# Side-chain replacements in a nanobody against D-dopachrome decarboxylase

A loop methionine marks this site on D-dopachrome decarboxylase, offering a binder both a flexible, nonpolar side chain and a stretch of accessible backbone. Prolines and leucines lie around it, and a helix contributes an arginine. All structures and binding effects described here are inferred by computation, and none is measured.

Target sequence: MPFLDLESNLPAERFPEEFVKKLCSTAAQALGKPEERVNVSIRPGLPMLIGGSMTPCVQLLISSIGVVGTAEQNKGHSAKFFEFLTRELKLPEDRIILRFFPLETWQVGKKGTVMTFL

Starting nanobody: DVQLVESGGGLVQAGGSLRLSCAASGFTFSKTAMYWGRQAPGKGREWVSGIFNGGSFAAYAKSVKGRFTISRDNAKNTLYLQMNNLKPEDTALYYCARVNPSPDGLMYWGQGTQVTVSS

The predicted pose of the binder on its target:
């Protein structure tokens, strides 16, 4: 079950419903997960610095049960998410940070229990 | 329609000061982060300074920090750049900018105002 949490100092107008759908589809392909299992949220318009610069930027937090547990896996994912973000947002690569968080089933709560028992 | 109109440029001696203004219209200025950029002859456009919506959070390029001060007046929809201790290397066309509300490009730039610093 992937979770994508995007934070940006770009205005909300740069993240229309179409962008959210494309990010969800891109994550499903990149992570090899069903699209209906991908969770996306966007936090635009934030005060942000990356590398001491206030110029337009994005941080994407990618949490998943499986598939983000190794450097080699995440290298592949990083390439795909960078291609998407630079294309869709017109951002230079040095204005993008990805963070990968491997999750265990017991760390994800759903239906009043954890994914271990679902 | 978004419009950004810069003014206040001119010729100034090294060590002097100028204050640039940018009149903004066509969007909610008070909810929009604003930027100054510049382009020197024969060089690409570079970031100078940025200021968040409320006016208390600002950042500067290393080359201008301590000499330039960005500010905004949200009641007048106006962005400012106070430039002190000007140097010949500050000679450039100075642009007011915001993030482009359209996905056609990253930034929406004004037409610019020329600053020329003589030695």
């Amino acid at each position: 079950m992937p979770f994508l949490d995007l934070e940006s100092n770009l205005p909300a107008e740069r993240f229309p419903e179409e962008f959210v759908k494309k990010l969800c589809s891109t994550a499903a392909q990149a992570l090899g997960k069903p699209e209906e299992r991908v969770n996306v949220s966007i936090r635009p318009g934030l005060p942000m610095l990356i590398g001491g610069s206030m110029t337009p930027c994005v941080q994407l937090l990618i949490s998943s049960i499986g598939v983000v547990g190794t450097a080699e896996q995440n290298k592949g994912h990083s390439a795909k998410f960078f291609e998407f973000l630079t294309r869709e947002l017109k951002l230079p690569e040095d204005r993008i940070i990805l963070r990968f968080f491997p999750l265990e089933t017991w760390q994800v709560g759903k239906k009043g229990t954890v994914m271990t028992f679902l | 329609d978004v419009q950004l109109v810069e003014s206040g440029g001119g010729l100034v001696q090294a060590g002097g000061s100028l204050r640039l203004s940018c009149a903004a219209s066509g969007f909610t200025f008070s909810k929009t982060a604003m930027y100054w950029g510049r382009q020197a002859p024969g060089k690409g456009r570079e970031w100078v300074s940025g200021i968040f919506n409320g006016g208390s959070f600002a950042a500067y390029a290393k080359s201008v920090k301590g000499r330039f001060t960005i500010s905004r007046d949200n009641a007048k929809n106006t962005l400012y750049l106070q430039m002190n201790n000007l140097k010949p290397e500050d000679t450039a066309l100075y642009y007011c900018a915001r993030v482009n509300p359209s996905p056609d490009g990253l930034m929406y730039w004004g037409q610019g105002t020329q600053v020329t610093v003589s030695s």

Numbering is sequential along each chain, not by an antibody scheme. Residues belong to the nanobody unless marked as the target's.

At the start, Tyr35, Phe52 and Ala59 surround target Met54. Phe57 lies against target Pro47 and Leu49, and framework Trp47 against target Ser53 and Thr55. In CDR3, Val99, Leu106 and Met107 meet target Pro56, while the backbones of Asn100, Gly105 and Leu106 hydrogen-bond to target Arg14.

## Phe57 to Ile, Gly105 to Leu, Leu106 to Ile

One would expect this triple mutant to bind far more weakly than the starting design. It alters the CDR2 ring covering target Pro47 and Leu49, along with two CDR3 residues whose backbones hold target Arg14. The mutant cannot be placed reliably on the target, so which contacts suffer is unknown.

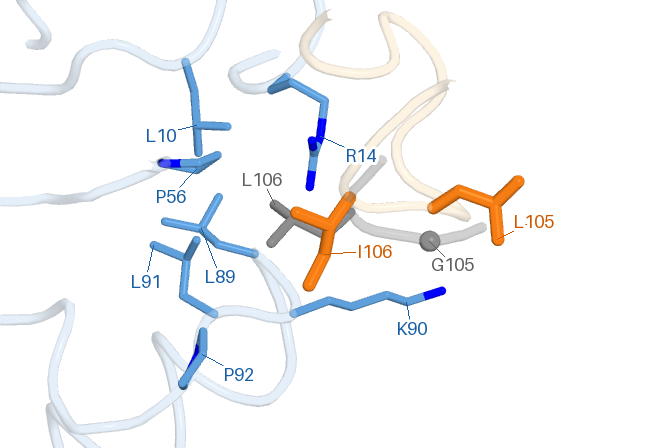
Leu106 to Ile and Gly105 to Leu near target Arg14, Pro56 and Leu91, with old side chains gray, new ones orange and target residues blue. In every panel, a dashed line is a polar contact in that particular model; the discussion ignores those that don't recur across predictions.

## Leu106 to Ile

The sequence containing only Leu106 to Ile is predicted to bind more loosely than the start. Leucine rests on target Pro56 and Leu91 while its backbone bonds to target Arg14. No dependable pose emerges for isoleucine, but moving the branch next to the backbone may spoil that fit despite the similar hydrophobicity.

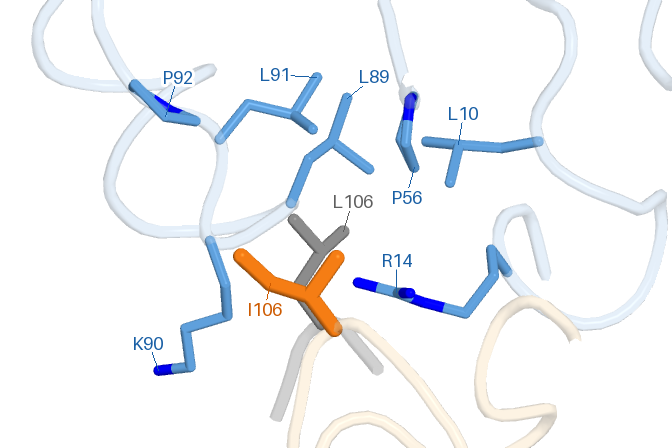
Leu106 to Ile beside target Arg14, Pro56 and Leu91.

## Ala58 to Ile, Asn100 to Thr, Leu106 to Trp

For this mutant, predicted affinity falls relative to the start. Ala58 in CDR2 only grazes target Met54, and Asn100 holds target Arg14 through its backbone. Tryptophan may be too large for the space Leu106 occupies, though the pose is uncertain and any of the three could contribute.

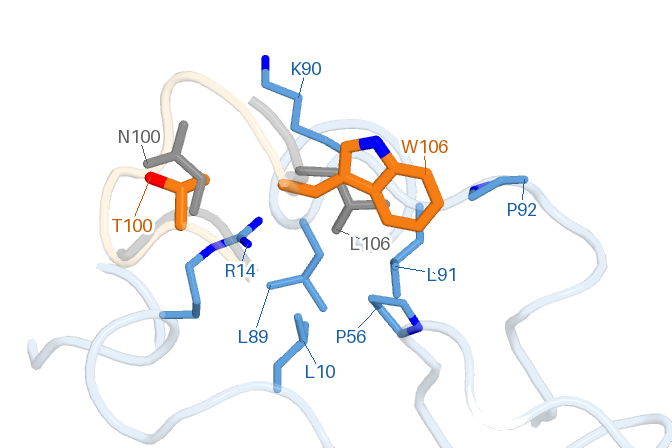
Leu106 to Trp and Asn100 to Thr near target Arg14, Pro56 and Leu91.

## Tyr35 to Gly, Ser102 to Phe

One would expect Tyr35 to Gly with Ser102 to Phe to bind much more weakly than the start. Tyr35 in CDR1 hydrogen-bonds to the backbone of target Met54 and presses on target Met54 and Pro56, whereas Ser102 in CDR3 just brushes target Arg14. Losing the tyrosine seems the likelier cause, with no trustworthy pose to confirm it.

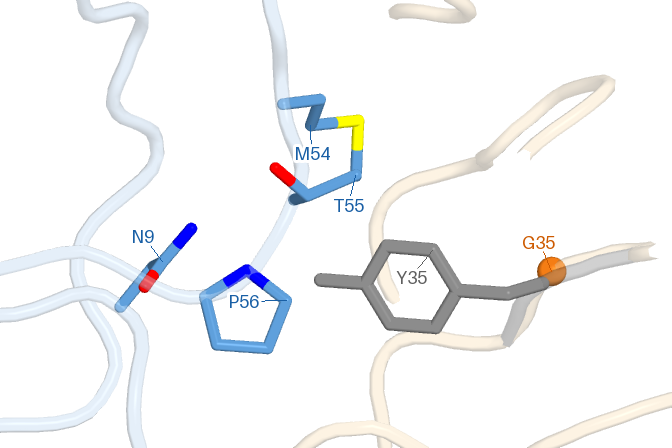
Tyr35 to Gly near target Met54 and Pro56, laid onto the earlier design's pose.

## Asn53 to His, Val99 to Gln, Pro101 to Ser

The sequence containing these replacements is computed to bind more loosely than the start. Asn53 in CDR2 has no lasting contact, and Pro101 in CDR3 skims target Glu13 and Arg14. Val99 sits against target Leu10, Pro11 and Pro56, a nonpolar patch that may suit glutamine's amide poorly. The new contacts remain unresolved.

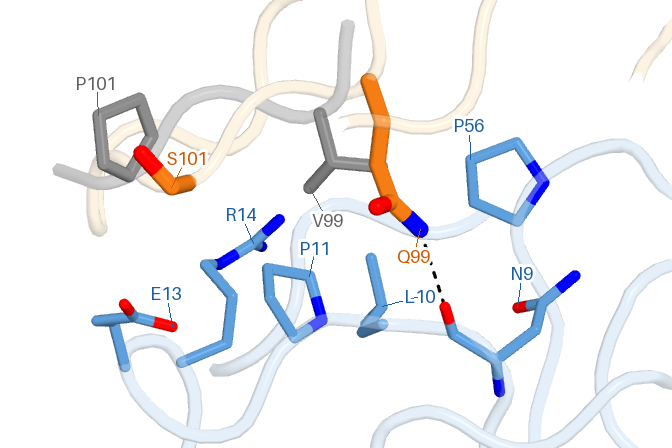
Val99 to Gln and Pro101 to Ser near target Leu10, Pro11 and Arg14.

## Tyr35 to Ile, Gly50 to Ile

For the mutant with isoleucine at both 35 and 50, modelled affinity falls far below that of the start. Isoleucine cannot supply the tyrosine's hydrogen bond, and added bulk at Gly50 in CDR2 could crowd target Met54, which glycine already grazes. Both ideas rest on the starting structure, since the mutant has no reliable one.

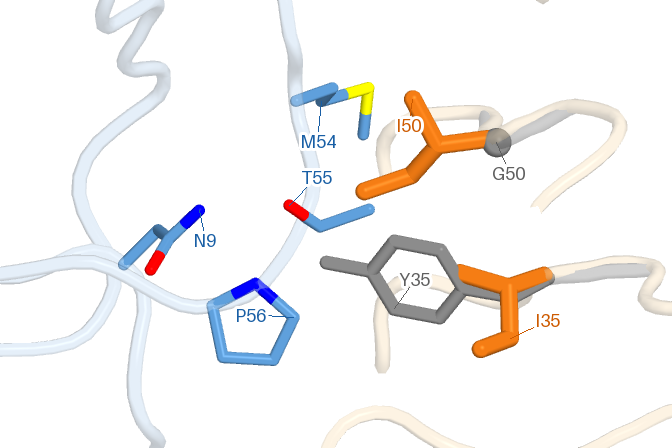
Tyr35 to Ile and Gly50 to Ile near target Met54 and Thr55, overlaid on the earlier pose.

## Tyr35 to Phe, Phe52 to Lys, Pro101 to Asn

One would expect this combination to bind far more weakly than the start. Phenylalanine keeps the ring at 35 but lacks the hydrogen-bonding hydroxyl. Lysine brings charge to a CDR2 position lying against target Leu46, Pro47 and Met54, while Pro101 has little contact to lose. Without a credible pose, the effects cannot be separated.

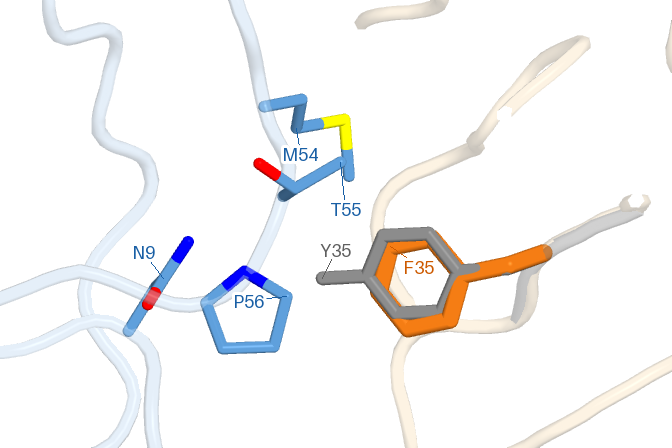
Tyr35 to Phe beside target Met54 and Pro56, superimposed on the earlier pose.

## Phe52 to Leu, Met107 to Val

The sequence containing Phe52 to Leu and Met107 to Val is predicted to bind much more loosely than the start. Both side chains stay nonpolar but shrink. Valine may fall short of target Pro56, which methionine reaches from CDR3, and leucine may cover less of target Leu46 and Pro47. The mutant's placement is uncertain.

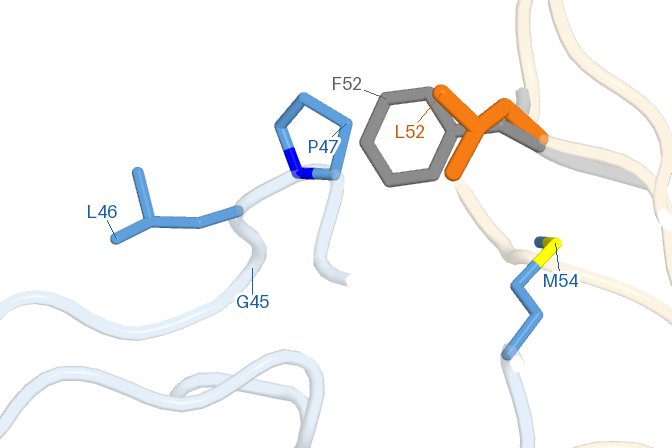
Phe52 to Leu near target Leu46, Pro47 and Met54, laid onto the earlier pose.

## Ala33 to Ile

For the Ala33 to Ile mutant, predicted affinity rises relative to the start. Alanine at this CDR1 position hardly reaches target Met54, whereas isoleucine settles against target Asn9. The larger side chain probably fills unused space, which appears to outweigh Phe52 losing contact with target Met54. This becomes the best design so far, and Ile33 is carried forward.

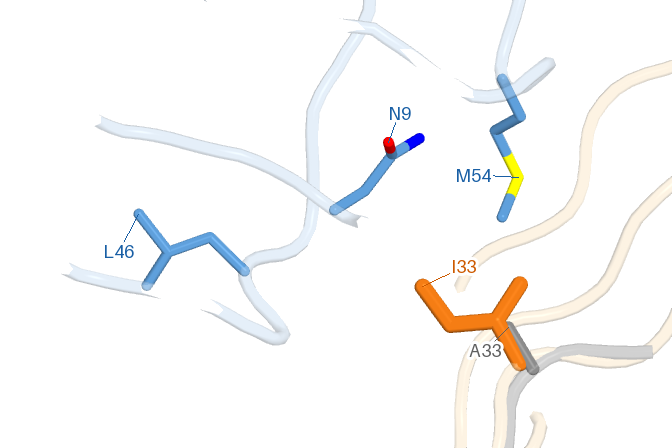
Ala33 to Ile among target Asn9, Leu46 and Met54.

## Phe52 to Tyr, Val99 to Trp, Met107 to Trp

One would expect this mutant, compared with the best design so far, to bind far more weakly. All three original residues already touch the target: Phe52 at its Leu46 and Pro47, Val99 at its Leu10, Pro11 and Pro56, and Met107 at its Pro56. Enlarging them together may overfill the interface, although no firm pose shows this.

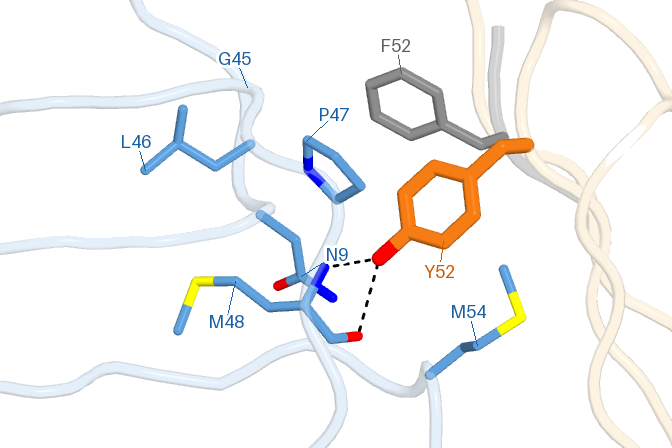
Phe52 to Tyr near target Gly45, Leu46 and Pro47.

## Phe52 to Leu, Phe57 to Thr

The sequence containing Phe52 to Leu and Phe57 to Thr is modelled as binding more loosely than the best design so far. Leu52 keeps target Pro47 and trades target Leu46 for Met54. Phe57 spans target Pro47, Leu49 and Met54, but threonine only brushes the methionine, suggesting that this ring is the greater loss.

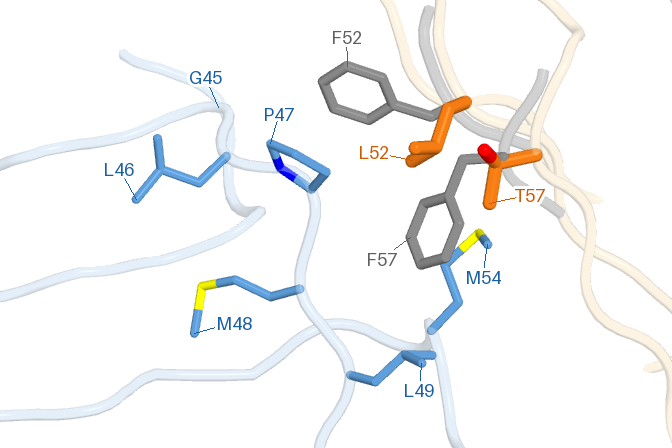
Phe52 to Leu and Phe57 to Thr along target Pro47, Leu49 and Met54.

## Asn100 to His

For the Asn100 to His mutant, computed affinity stays about level with the best design so far. The backbone hydrogen bond from position 100 to target Arg14 fades to a glancing contact, while Val99 gains packing against that arginine. The two changes may offset each other, and the mutant is not kept.

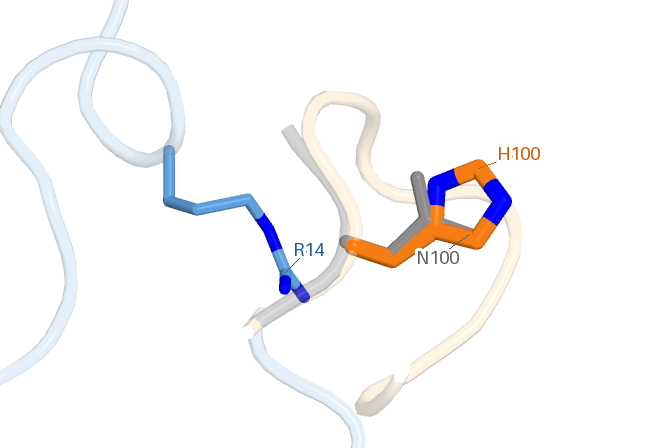
Asn100 to His beside target Arg14.

## Phe52 to Ile, Ser102 to Thr, Gly105 to Lys

One would expect this mutant to bind about as tightly as the best design so far. Ile52 retains target Pro47 but gives up target Leu46, and Tyr35 shifts its packing from target Pro56 to Met54. Positions 102 and 105 merely skim target Arg14 before and after. A ring at 52 thus seems dispensable in this combination, which is not carried forward.

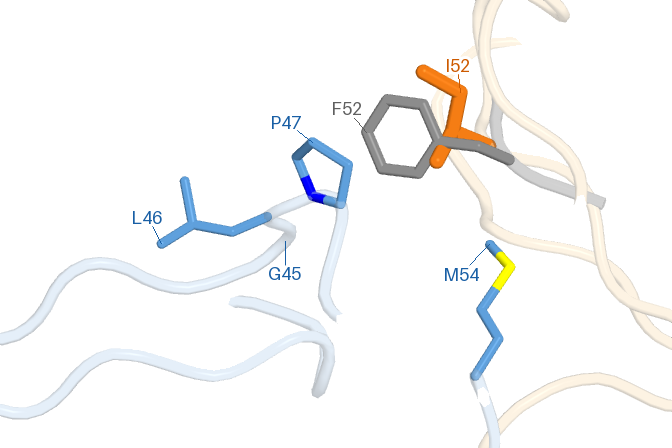
Phe52 to Ile near target Leu46, Pro47 and Met54.

## Ala58 to Lys, Gly105 to Phe

The sequence containing Ala58 to Lys and Gly105 to Phe is predicted to bind more tightly than the best design so far. Direct contacts do not explain this: position 58 still only grazes target Met54, and 105 target Arg14. Neighbouring Phe57 gains contact with target Met48, so the benefit may be indirect. Both replacements are carried forward.

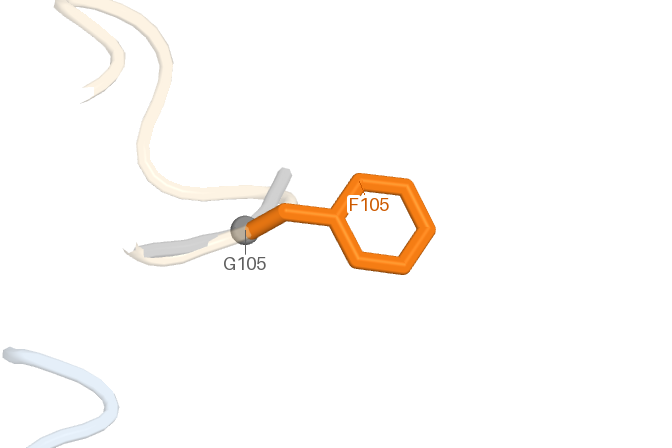
Gly105 to Phe, with no target residue close enough to draw.

## Asn100 to His, Pro101 to Ser, Phe105 to Glu

For this CDR3 mutant, predicted affinity rises relative to the best design so far. His100 keeps the backbone hydrogen bond to target Arg14, and the backbones of Glu105 and Ser102 now join it. Ser101 has no steady contact, Val99 leaves target Pro56, and Pro103 loses a backbone bond to target Lys90.

The loop seems to close better around the arginine, perhaps helped by removing proline's constraint or by glutamate's complementary charge. No single replacement can take the credit, and all three are carried forward.

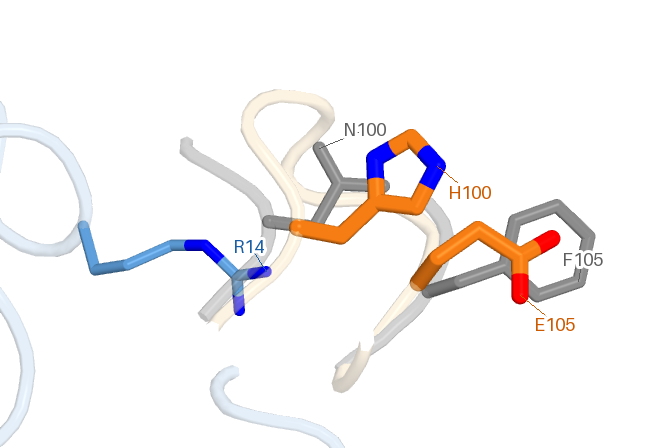
Asn100 to His and Phe105 to Glu around target Arg14.

## Phe52 to Tyr, Val99 to Trp

One would expect Phe52 to Tyr with Val99 to Trp to bind far more weakly than the best design so far. Tyr52 gains a hydrogen bond to the backbone of target Gly45, but its packing narrows from target Gly45, Leu46 and Pro47 to the proline alone. Trp99 keeps target Pro11 and loses target Leu10. Phe57 also leaves target Met48, and Ser102 loses its bond to target Arg14, suggesting that the added bulk displaces both loops.

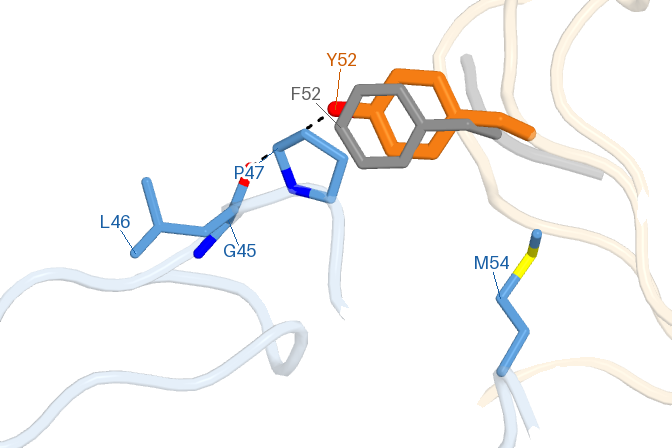
Phe52 to Tyr beside target Gly45, Leu46 and Pro47.

## Tyr35 to His, Phe57 to Tyr, Ala59 to Val

The sequence containing these replacements is computed to bind much more loosely than the best design so far. All three original residues touch target Met54. Histidine may be too short to bond to its backbone, tyrosine adds polarity at a nonpolar patch, and valine may crowd the methionine. No reliable pose distinguishes these possibilities.

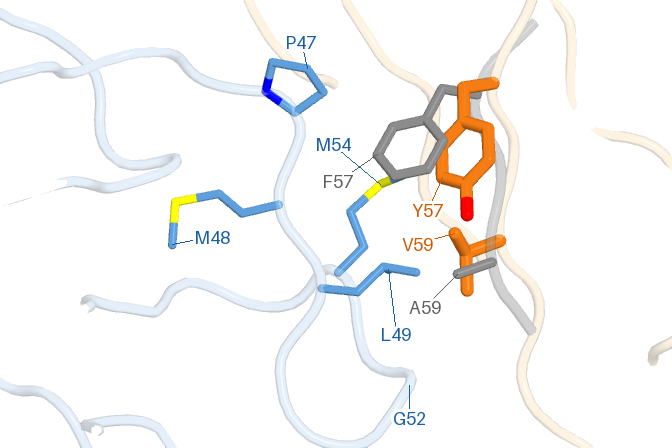
Phe57 to Tyr and Ala59 to Val near target Pro47, Leu49 and Met54.

## Gly50 to Arg, Ile51 to Asp

For Gly50 to Arg with Ile51 to Asp, modelled affinity falls steeply relative to the best design so far. Both original CDR2 residues touch target Met54 only lightly, and the new pose is unresolved, so contacts explain little. Arginine may lack room, and aspartate may disturb a position that usually faces the nanobody's core.

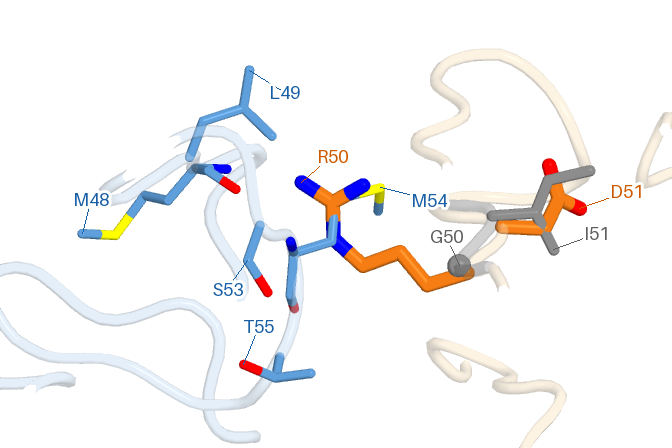
Gly50 to Arg and Ile51 to Asp near target Ser53 and Met54, overlaid on the earlier pose.

## Tyr35 to Ile, Ile51 to Met

One would expect Tyr35 to Ile with Ile51 to Met to bind far more weakly than the best design so far. Tyr35 bonds to the backbone of target Met54 and lies against target Met54 and Thr55, whereas isoleucine only brushes the threonine. Position 51 stays marginal to the interface, so the missing tyrosine is the likelier cause.

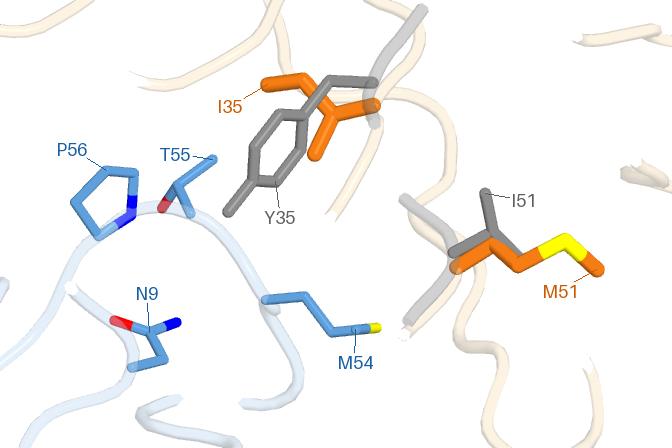
Tyr35 to Ile and Ile51 to Met near target Met54 and Thr55.

## The resulting design and what the target favors

The best design overall combines Ala33 to Ile, Ala58 to Lys, Asn100 to His, Pro101 to Ser and Gly105 to Glu. It is predicted to bind far more tightly than the start, with a confidently modelled interface.

Final sequence: DVQLVESGGGLVQAGGSLRLSCAASGFTFSKTIMYWGRQAPGKGREWVSGIFNGGSFKAYAKSVKGRFTISRDNAKNTLYLQMNNLKPEDTALYYCARVHSSPDELMYWGQGTQVTVSS

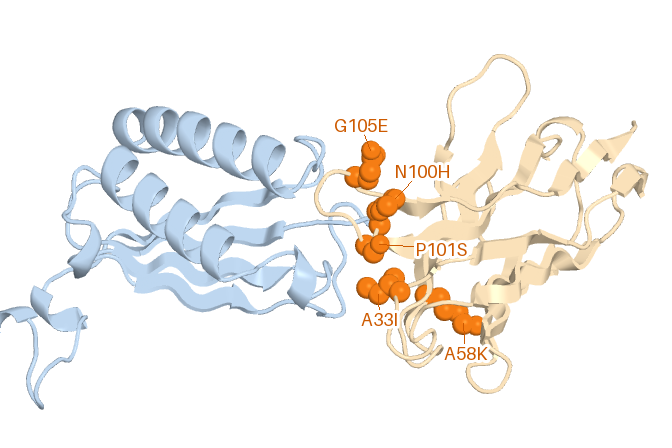
The final complex, with the target pale blue, the binder pale orange and side chains that differ from the start as orange spheres.

The predictions favor a binder that encloses target Met54, with Tyr35 bonding to its backbone, Phe57 covering it and the adjoining nonpolar loop, and small residues at 50 and 59. Every mutant lacking Tyr35 fares far worse, although each also carries other replacements. Nearby, isoleucine outperforms alanine at 33 and reaches target Asn9, while Trp47 rests on target Thr55. Position 52 suits a nonpolar side chain against target Pro47, either phenylalanine or, in one combination, isoleucine.

In CDR3, the predictions favor Val99 on target Leu10 and Pro11, Leu106 and Met107 on target Pro56, and backbone hydrogen bonds from 100, 102 and 105 to target Arg14. Those three positions accept varied side chains, so loop shape may matter most there.

They argue against isoleucine at 106 and, less directly because these replacements come in combinations, against tryptophan at 99, 106 or 107, tyrosine or lysine at 52, smaller residues at 57, and bulk at 50. An extra hydrogen bond appears to be a poor trade when it comes with lost packing across the site.